Client: My target is an aromatic amino acid aminotransferase from Micrococcales: MTSTAATDPQSGTAQTSSDGLVPLRPAVANLPAYVPGARPAEGVKVHRLASNENPYPPLPSVLDALSQVLGTINRYPDMAAVELHEALADFISAGRTRSFAPENIAIGTGSVAVLQHIMAAFVEPGDEVVYPWRSFEAYPIVVDVVGGTSVHVPLNDEHAIDMAALAAAVTERTRVVVVCTPNNPTGTAVSHAELEQLLAQVPSHVLVVIDEAYLEFVGGDDPVQALDLLDEYRNVVVLRTLSKAYGLAGLRVGYAVGDPRLIEGIRATSTPFGVSSVAQHAAVLSLAAHEELQQRVDELVQERARLVAALTDQGWELPQTQANFVWFPLGDEATDFAQAAREHGILVRPFAGEGVRVSVGDRDDNDALLAFTARWRSR

The starting minibinder is: SVEDLFGDDLEGVIENIADEDRDMGLFFTYHFLRKAKARGNKKFFKKVWNIFENLFPGAPIPEFLRS

Predicted complex (target, then binder):
């Protein structure tokens, strides 16, 4: 029997450093030293309208209770998140004839994480994922991670999802269709009737993800009732977050609702690290505070209406938003608009060559924006 | 490709994702580093490495770079 000496790797870390310390691997030792970036100047007032954050702090009842949770951070979180799953099941069941259970729910550290778990569970390399474009910027990335192929369906002339074109883009290679409603970044929403038409045309082996990150702000005539569709359409998963209406962006909670067999697959691709104890408790408290949340949402929707009316009076023709942001379809002027806004202390989100997404802030934020947009129109 | 789709806006895209979910922003950045290395795309690798350093100071060096 001959030796297998040819498989013995070279010791690439044999050299001791000149100072006698344990040597770093050469690939690490040659990296540039990290230099922390400059911090913003303290005390500079800026209007932060770029990230669709809630302009208000978390619900007062939640904030008041969080000190109790902070006293328990010396303990590991409930990795199964049993109380949160039960609270979500009760919350989404409330006012409905069907009852949801914990097995209908998968949670994650935000809806982007849950979306990645969904793609990992259903998409093989070479499978197609169909979604409108421009939509949520994570969609092409989560598809790329799993080796899938994105099929982009352009928005219509109203900057809304073209549901007929979306249905027509489904092929034998399609594994997932994603619908973001209201759409990020344009704010437009589909109707319930339009969603039913899509679901009737999509094959039952194709997963349809209904991304409802902004559902709480919807006020149109035929709002989507996605959870009411889950009994008839067992290939549907509804994706939601506590980052926007609930004001919990910093605590990282998102969830999916669907048939238990779909949810079992999504849970199987989830990371082993769960939602933190603080995030779990804040989420449970926030779900229980629905009436308080609704008052907060109503205030933001009223402020959105005031902002949109004032922008219309300035001569803007903007897409009809049902989200907590407005879309300025500025095309090639988008970057210049965002830069000019920054010079006036207003941070917005440019999409180069397409437009600018501007979050709805508090009244002070929105008044600052209105002063800026009037100036922009007068140039 | 995702690289072509976002172009020079890739750092802003990752930053927006990371503002909502830092772990997913980092995970996507690691994905792009791995993909750039596997394809031998040195220009894109350097671009994504700069994003990694800017947005995720103190994060571990990706495992595939340590072999």
């Amino acid at each position: 029997m001959t030796s297998t000496a040819a498989t013995d790797p070279q010791s690439g870390t044999a050299q001791t450093s000149s100072d006698g310390l344990v040597p770093l691997r050469p690939a690490v030792a040659n990296l540039p030293a990290y230099v922390p970036g400059a911090r913003p100047a303290e005390g500079v007032k800026v209007h932060r309208l770029a990230s669709n954050e809630n302009p208000y702090p978390p619900l007062p009842s939640v904030l008041d209770a969080l000190s109790q949770v902070l006293g328990t951070i010396n303990r590991y979180p409930d990795m199964a998140a049993v109380e949160l799953h039960e609270a979500l099941a009760d919350f989404i069941s409330a006012g409905r004839t069907r009852s949801f259970a914990p097995e209908n729910i998968a949670i994650g550290t935000g809806s982007v994480a849950v979306l990645q778990h969904i793609m990992a569970a259903f998409v093989e390399p070479g499978d197609e994922v169909v979604y409108p474009w421009r939509s949520f910027e994570a969609y092409p990335i989560v598809v790329d991670v799993v080796g899938g192929t994105s099929v982009h369906v352009p928005l219509n002339d109203e900057h809304a999802i073209d549901m007929a074109a979306l249905a027509a883009a489904v092929t034998e290679r399609t594994r997932v269709v994603v619908v973001c409603t209201p759409n990020n970044p344009t704010g437009t929403a589909v109707s319930h009737a339009e969603l039913e038409q899509l679901l009737a045309q999509v094959p039952s082996h194709v997963l349809v993800v209904i991304d409802e990150a902004y559902l709480e702000f919807v006020g149109g005539d035929d709002p989507v009732q996605a959870l009411d569709l889950l009994d008839e359409y067992r290939n549907v998963v509804v994706l939601r977050t506590l980052s926007k209406a609930y004001g919990l962006a910093g605590l990282r909670v998102g969830y999916a609702v669907g048939d238990p067999r779909l949810i079992e697959g999504i849970r199987a691709t989830s990371t082993p690290f769960g939602v933190s104890s603080v995030a779990q408790h804040a989420a449970v408290l926030s779900l229980a505070a629905h009436e308080e949340l609704q008052q907060r949402v109503d205030e933001l929707v009223q402020e959105r209406a005031r902002l949109v009316a004032a922008l219309t009076d300035q001569g803007w023709e903007l897409p009809q938003t049902q989200a907590n942001f407005v879309w300025f379809p500025l095309g090639d002027e988008a970057t210049d608009f965002a830069q000019a806004a920054r010079e006036h202390g207003i941070l917005v989100r440019p999409f180069a060559g397409e437009g600018v997404r501007v979050s709805v802030g508090d009244r002070d934020d929105n008044d600052a924006l209105l002063a800026f947009t009037a100036r922009w129109r007068s140039r | 490709s995702v690289e072509d789709l976002f172009g020079d806006d890739l750092e802003g895209v990752i930053e927006n994702i990371a503002d909502e979910d830092r772990d997913m922003g980092l995970f996507f950045t690691y994905h792009f580093l791995r993909k750039a290395k596997a394809r031998g795309n040195k220009k894109f690798f350097k671009k994504v490495w700069n994003i990694f350093e800017n947005l995720f100071p103190g994060a571990p060096i990706p495992e595939f770079l340590r072999s």

Where does it sit?

Consultant: Across a largely hydrophobic helical patch around target Val112, Ile141 and Val145, reaching the basic Lys244, Arg252 and Arg349. All structures here, and all effects on binding, are computed rather than measured. Each step is compared with the parent, the best design so far.

Client: Does p.Phe6Leu with p.Asp9Tyr and p.Phe32Ala make a better or worse binder? Binder Phe6 rests against target Trp133, Glu137, Pro140 and Ile141, and Phe32 against target Ile141; Asp9 has no steady partner.

Consultant: A far worse one, as predicted. No reliable placement emerges, perhaps because shrinking both rings uncovers the hydrophobic patch.

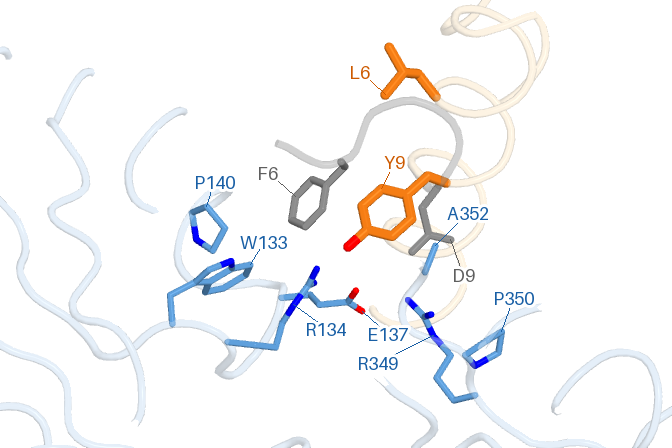
Mutations p.Phe6Leu and p.Asp9Tyr on the parent's pose near target Trp133, Pro140 and Arg349, with old side chains gray, new ones orange and target residues blue. Only one of the repeated predictions is pictured each time, with dashes for its possible hydrogen bonds; a bond that most other predictions lack is treated as absent in the text.

Client: Do p.Asp9Arg, p.Met24Phe and p.Phe28Val damage the interface? Binder Met24 touches target Val112, Ala113 and Gln116; binder Phe28 nestles among target Val112, Ile141, Val142 and Val145.

Consultant: Yes, predicted binding suffers badly, with no clear docking. This surface may need matching shapes as well as hydrophobicity.

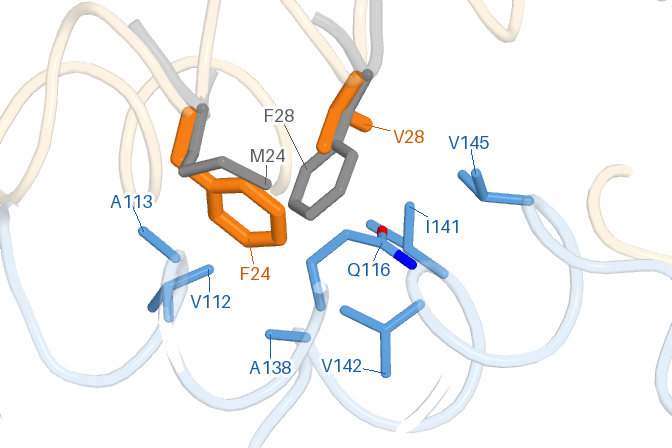
Mutations p.Met24Phe and p.Phe28Val on the parent's pose, near target Val112 and Ile141.

Client: Is affinity gained or lost with p.Leu5Phe, p.Glu20Lys and p.Phe32Met? Binder Leu5 meets target Trp133, Pro140 and His152; binder Glu20 pairs with target Lys244 and has a backbone hydrogen bond with Arg252.

Consultant: Much predicted affinity is lost, and the placement is uncertain. A lysine facing two basic residues is plausibly repelled, though the other mutations may contribute.

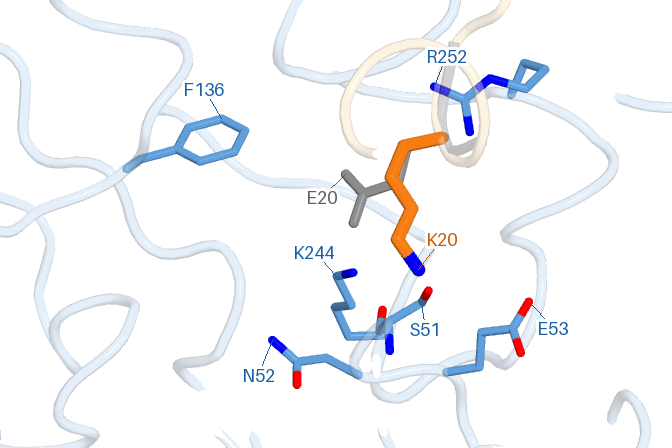
Mutation p.Glu20Lys on the parent's pose, near target Lys244 and Arg252.

Client: Do p.Glu20Asp, p.Phe28Met and p.Ile61Glu push affinity up or down? Binder Ile61 lies against target Val28 and Leu31.

Consultant: Sharply down in the prediction, without a dependable pose. Aspartate keeps the charge but may lack the reach, methionine removes a ring, and glutamate puts charge against nonpolar residues.

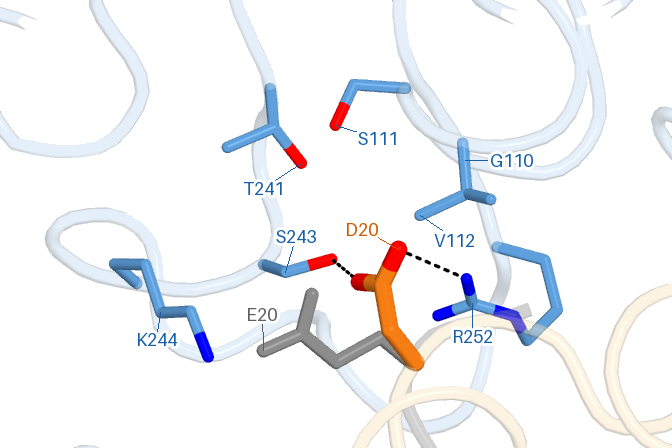
Mutation p.Glu20Asp near target Ser243, Lys244 and Arg252.

Client: Classify p.Arg66Leu as affinity-enhancing, affinity-reducing or neutral. Binder Arg66 leans on target Arg25, with a backbone hydrogen bond between them.

Consultant: Affinity-enhancing, as modelled, so this becomes the parent. Leucine keeps the hydrogen bond, and the gain probably comes from removing one of two adjacent positive charges.

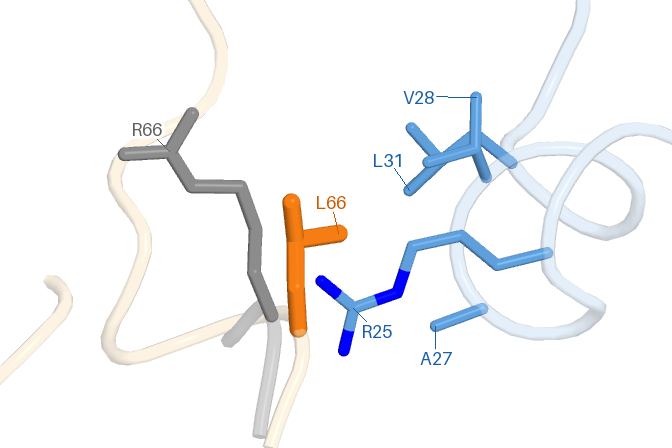
Mutation p.Arg66Leu near target Arg25, Ala27 and Val28.

Client: Is the binder better or worse with p.Gly12Ile, p.Asn16Asp and p.Glu53Met? The old residues only graze target Arg349, Ser51 and Tyr34, respectively.

Consultant: Predicted to be better, and all three carry forward. Binder Ile12 settles against target Arg349 and Pro350. Binder Asp16 forms salt bridges with target Arg349 and Arg357, despite the target's nearby Glu137, while binder Met53 makes no lasting contact. Elsewhere, binder Asp19 and Glu20 gain contacts with target Ser51 and Ser111, and binder Asp9 loses both its bridge to target Arg349 and its closeness to Glu137. Added packing and charge pairing likely help, but no single mutation can be credited.

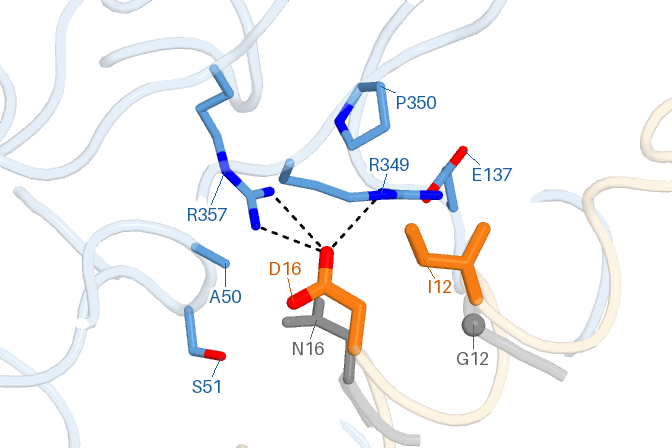
Mutations p.Asn16Asp and p.Gly12Ile near target Arg349, Pro350 and Arg357.

Client: Would p.Val13Tyr, p.Arg22Trp and p.Glu63Trp harm the interface? Binder Val13 sits against target Glu137; the other two just brush target Arg252 and Arg25, respectively.

Consultant: Yes, binding is expected to suffer greatly, and no trustworthy arrangement appears. There may be too little room for these large rings.

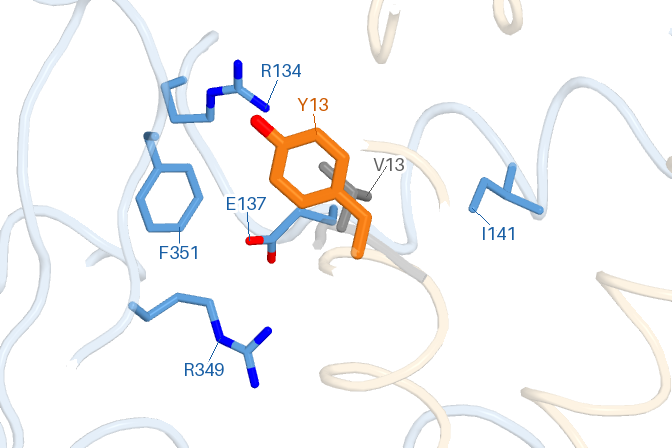
Mutation p.Val13Tyr near target Glu137 and Arg349.

Client: Does a variant with p.Phe44Leu, p.Val48Ala and p.Asn54Arg gain or lose affinity? None of the old residues touches the target consistently.

Consultant: It gains predicted affinity and becomes the parent. Binder Arg54 skims target Tyr34, while the other two still lack steady contacts. Binder Val2 and Leu66 pick up target Ile141 and Val28, respectively, but the recently gained contacts with target Ser51 and Ser111 lapse. The contacts don't clearly explain the gain.

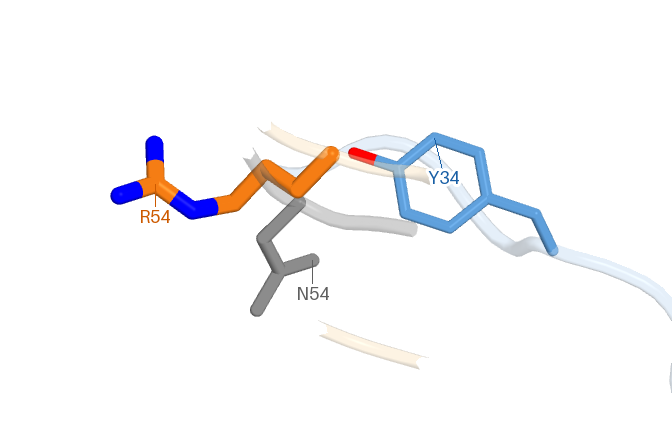
Mutation p.Asn54Arg beside target Tyr34.

Client: Which way do p.Val13Glu, p.Ile17Phe and p.Met24Trp move affinity? The old residues rest on target Glu137, Ala138 and the Val112 region, in that order.

Consultant: Far down, by the prediction, leaving no convincing pose. The new glutamate may repel target Glu137, and the rings may crowd the patch.

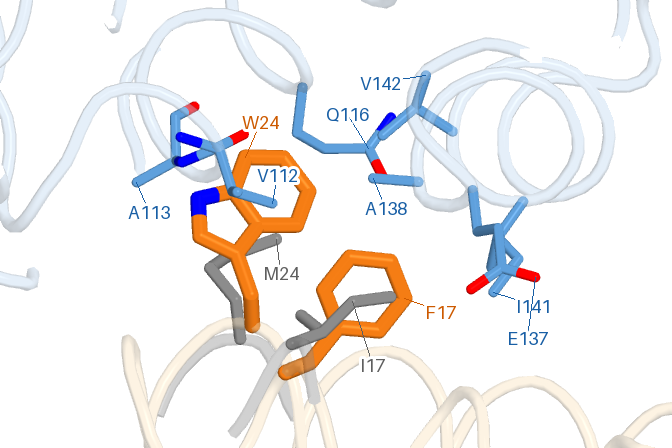
Mutations p.Met24Trp and p.Ile17Phe on the parent's pose, near target Val112 and Ala138.

Client: How would you classify p.Val13Gln with p.Phe27Ile and p.Phe32Val? Binder Phe27 covers target Gln116 and Val145.

Consultant: Strongly affinity-reducing, as computed. The binder docks differently: its Gln13 hydrogen-bonds to target Gln302, its Ile27 meets target Gly219 and Gln320, and its Val32 has no regular partner. Losing two rings may weaken its hold on the original site.

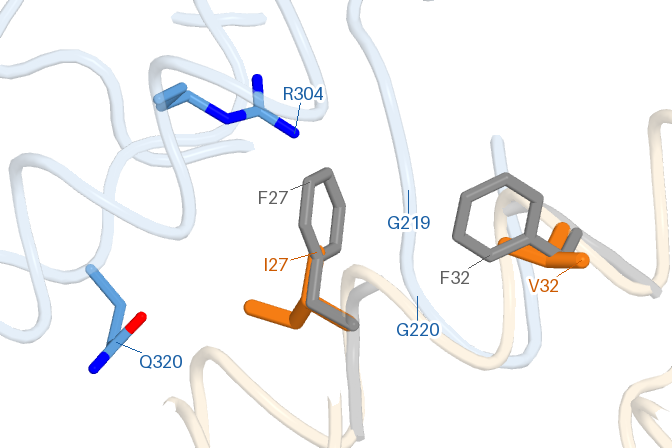
Mutations p.Phe27Ile and p.Phe32Val, with the parent overlaid on the variant, near target Gly219 and Gln320.

Client: Do p.Phe6His, p.Asp9Leu and p.Phe28Leu give a better or worse binder? Both phenylalanines touch target Ile141, and binder Asp9 now grazes target Ala352.

Consultant: A much worse one, predictions suggest, with no settled position. Histidine is more polar and leucine smaller than phenylalanine, so the patch is probably covered less well.

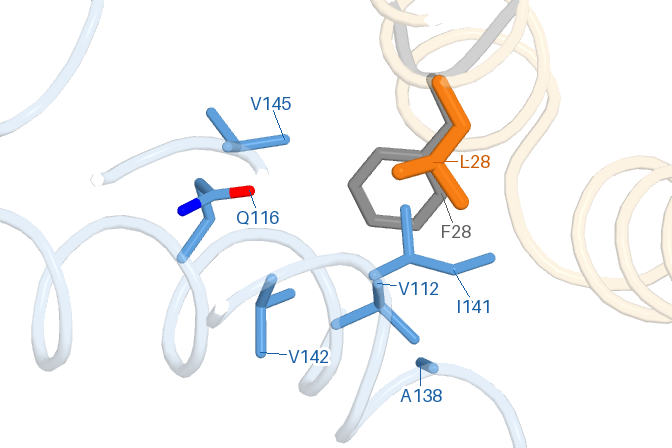
Mutation p.Phe28Leu on the parent's pose, near target Ile141, Val142 and Val145.

Client: Is the interface damaged by p.Leu5Lys, p.Glu20Leu and p.Met24Pro? Binder Glu20 now touches target Ser243 and bridges to Lys244; the other two retain their original partners.

Consultant: Yes, modelled binding suffers severely, and the docking is unresolved. Lysine charges a packing position, leucine cannot form the salt bridge, and proline may distort the helix.

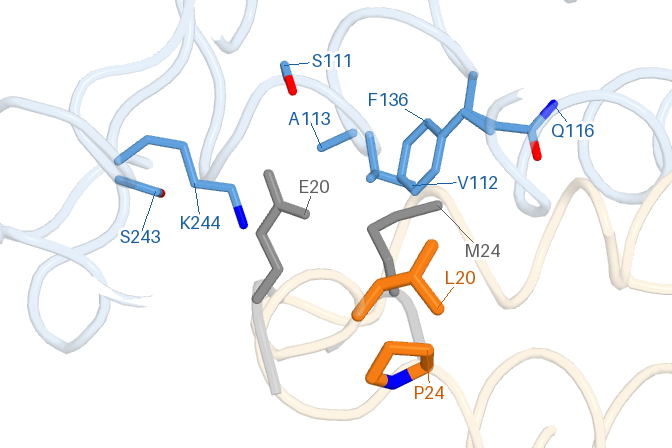
Mutations p.Glu20Leu and p.Met24Pro on the parent's pose, near target Val112 and Lys244.

Client: Do p.Glu20Met, p.Phe32Tyr and p.Lys35Glu bring a gain or loss of affinity? Binder Lys35 forms a salt bridge with target Asp144.

Consultant: A large predicted loss, with no credible pose. Removing two salt bridges and facing target Asp144 with another acid could explain it.

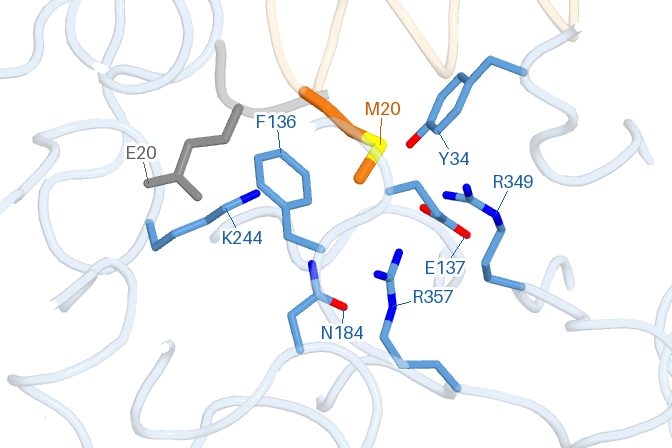
Mutation p.Glu20Met near target Phe136, Lys244 and Arg357.

Client: Which design is best overall?

Consultant: The one carrying p.Gly12Ile, p.Asn16Asp, p.Phe44Leu, p.Val48Ala, p.Glu53Met, p.Asn54Arg and p.Arg66Leu: SVEDLFGDDLEIVIEDIADEDRDMGLFFTYHFLRKAKARGNKKLFKKAWNIFMRLFPGAPIPEFLLS

It is predicted to bind far better than the start, through a confidently modelled interface in which binder Met53 also rests on target Tyr34.

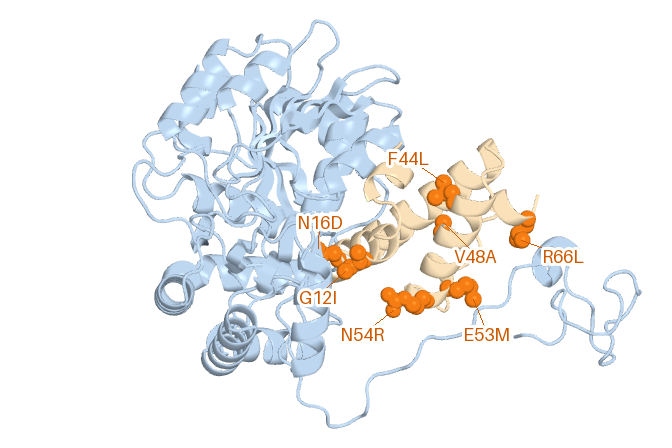
The final complex, with the target pale blue, the binder pale orange and mutated side chains as orange spheres.

Client: What does this target want from a binder?

Consultant: The predictions favor a hydrophobic binder face of Leu5, Phe6, Val13, Ile17, Met24, Phe27, Phe28 and Phe32. Around it, they favor complementary charges: binder Asp16 for target Arg349 and Arg357, Glu20 for target Lys244, Asp21 for target Arg252, and Lys35 for target Asp144. Nonpolar side chains appear to suit binder positions 12 and 66.

They disfavor a positive charge beside target Arg25, as well as combinations that replace the interface phenylalanines, enlarge binder Val13 or Met24, or swap binder Glu20, even for aspartate. Only p.Arg66Leu is assessed alone, so the other preferences are inferred from contacts and grouped mutations.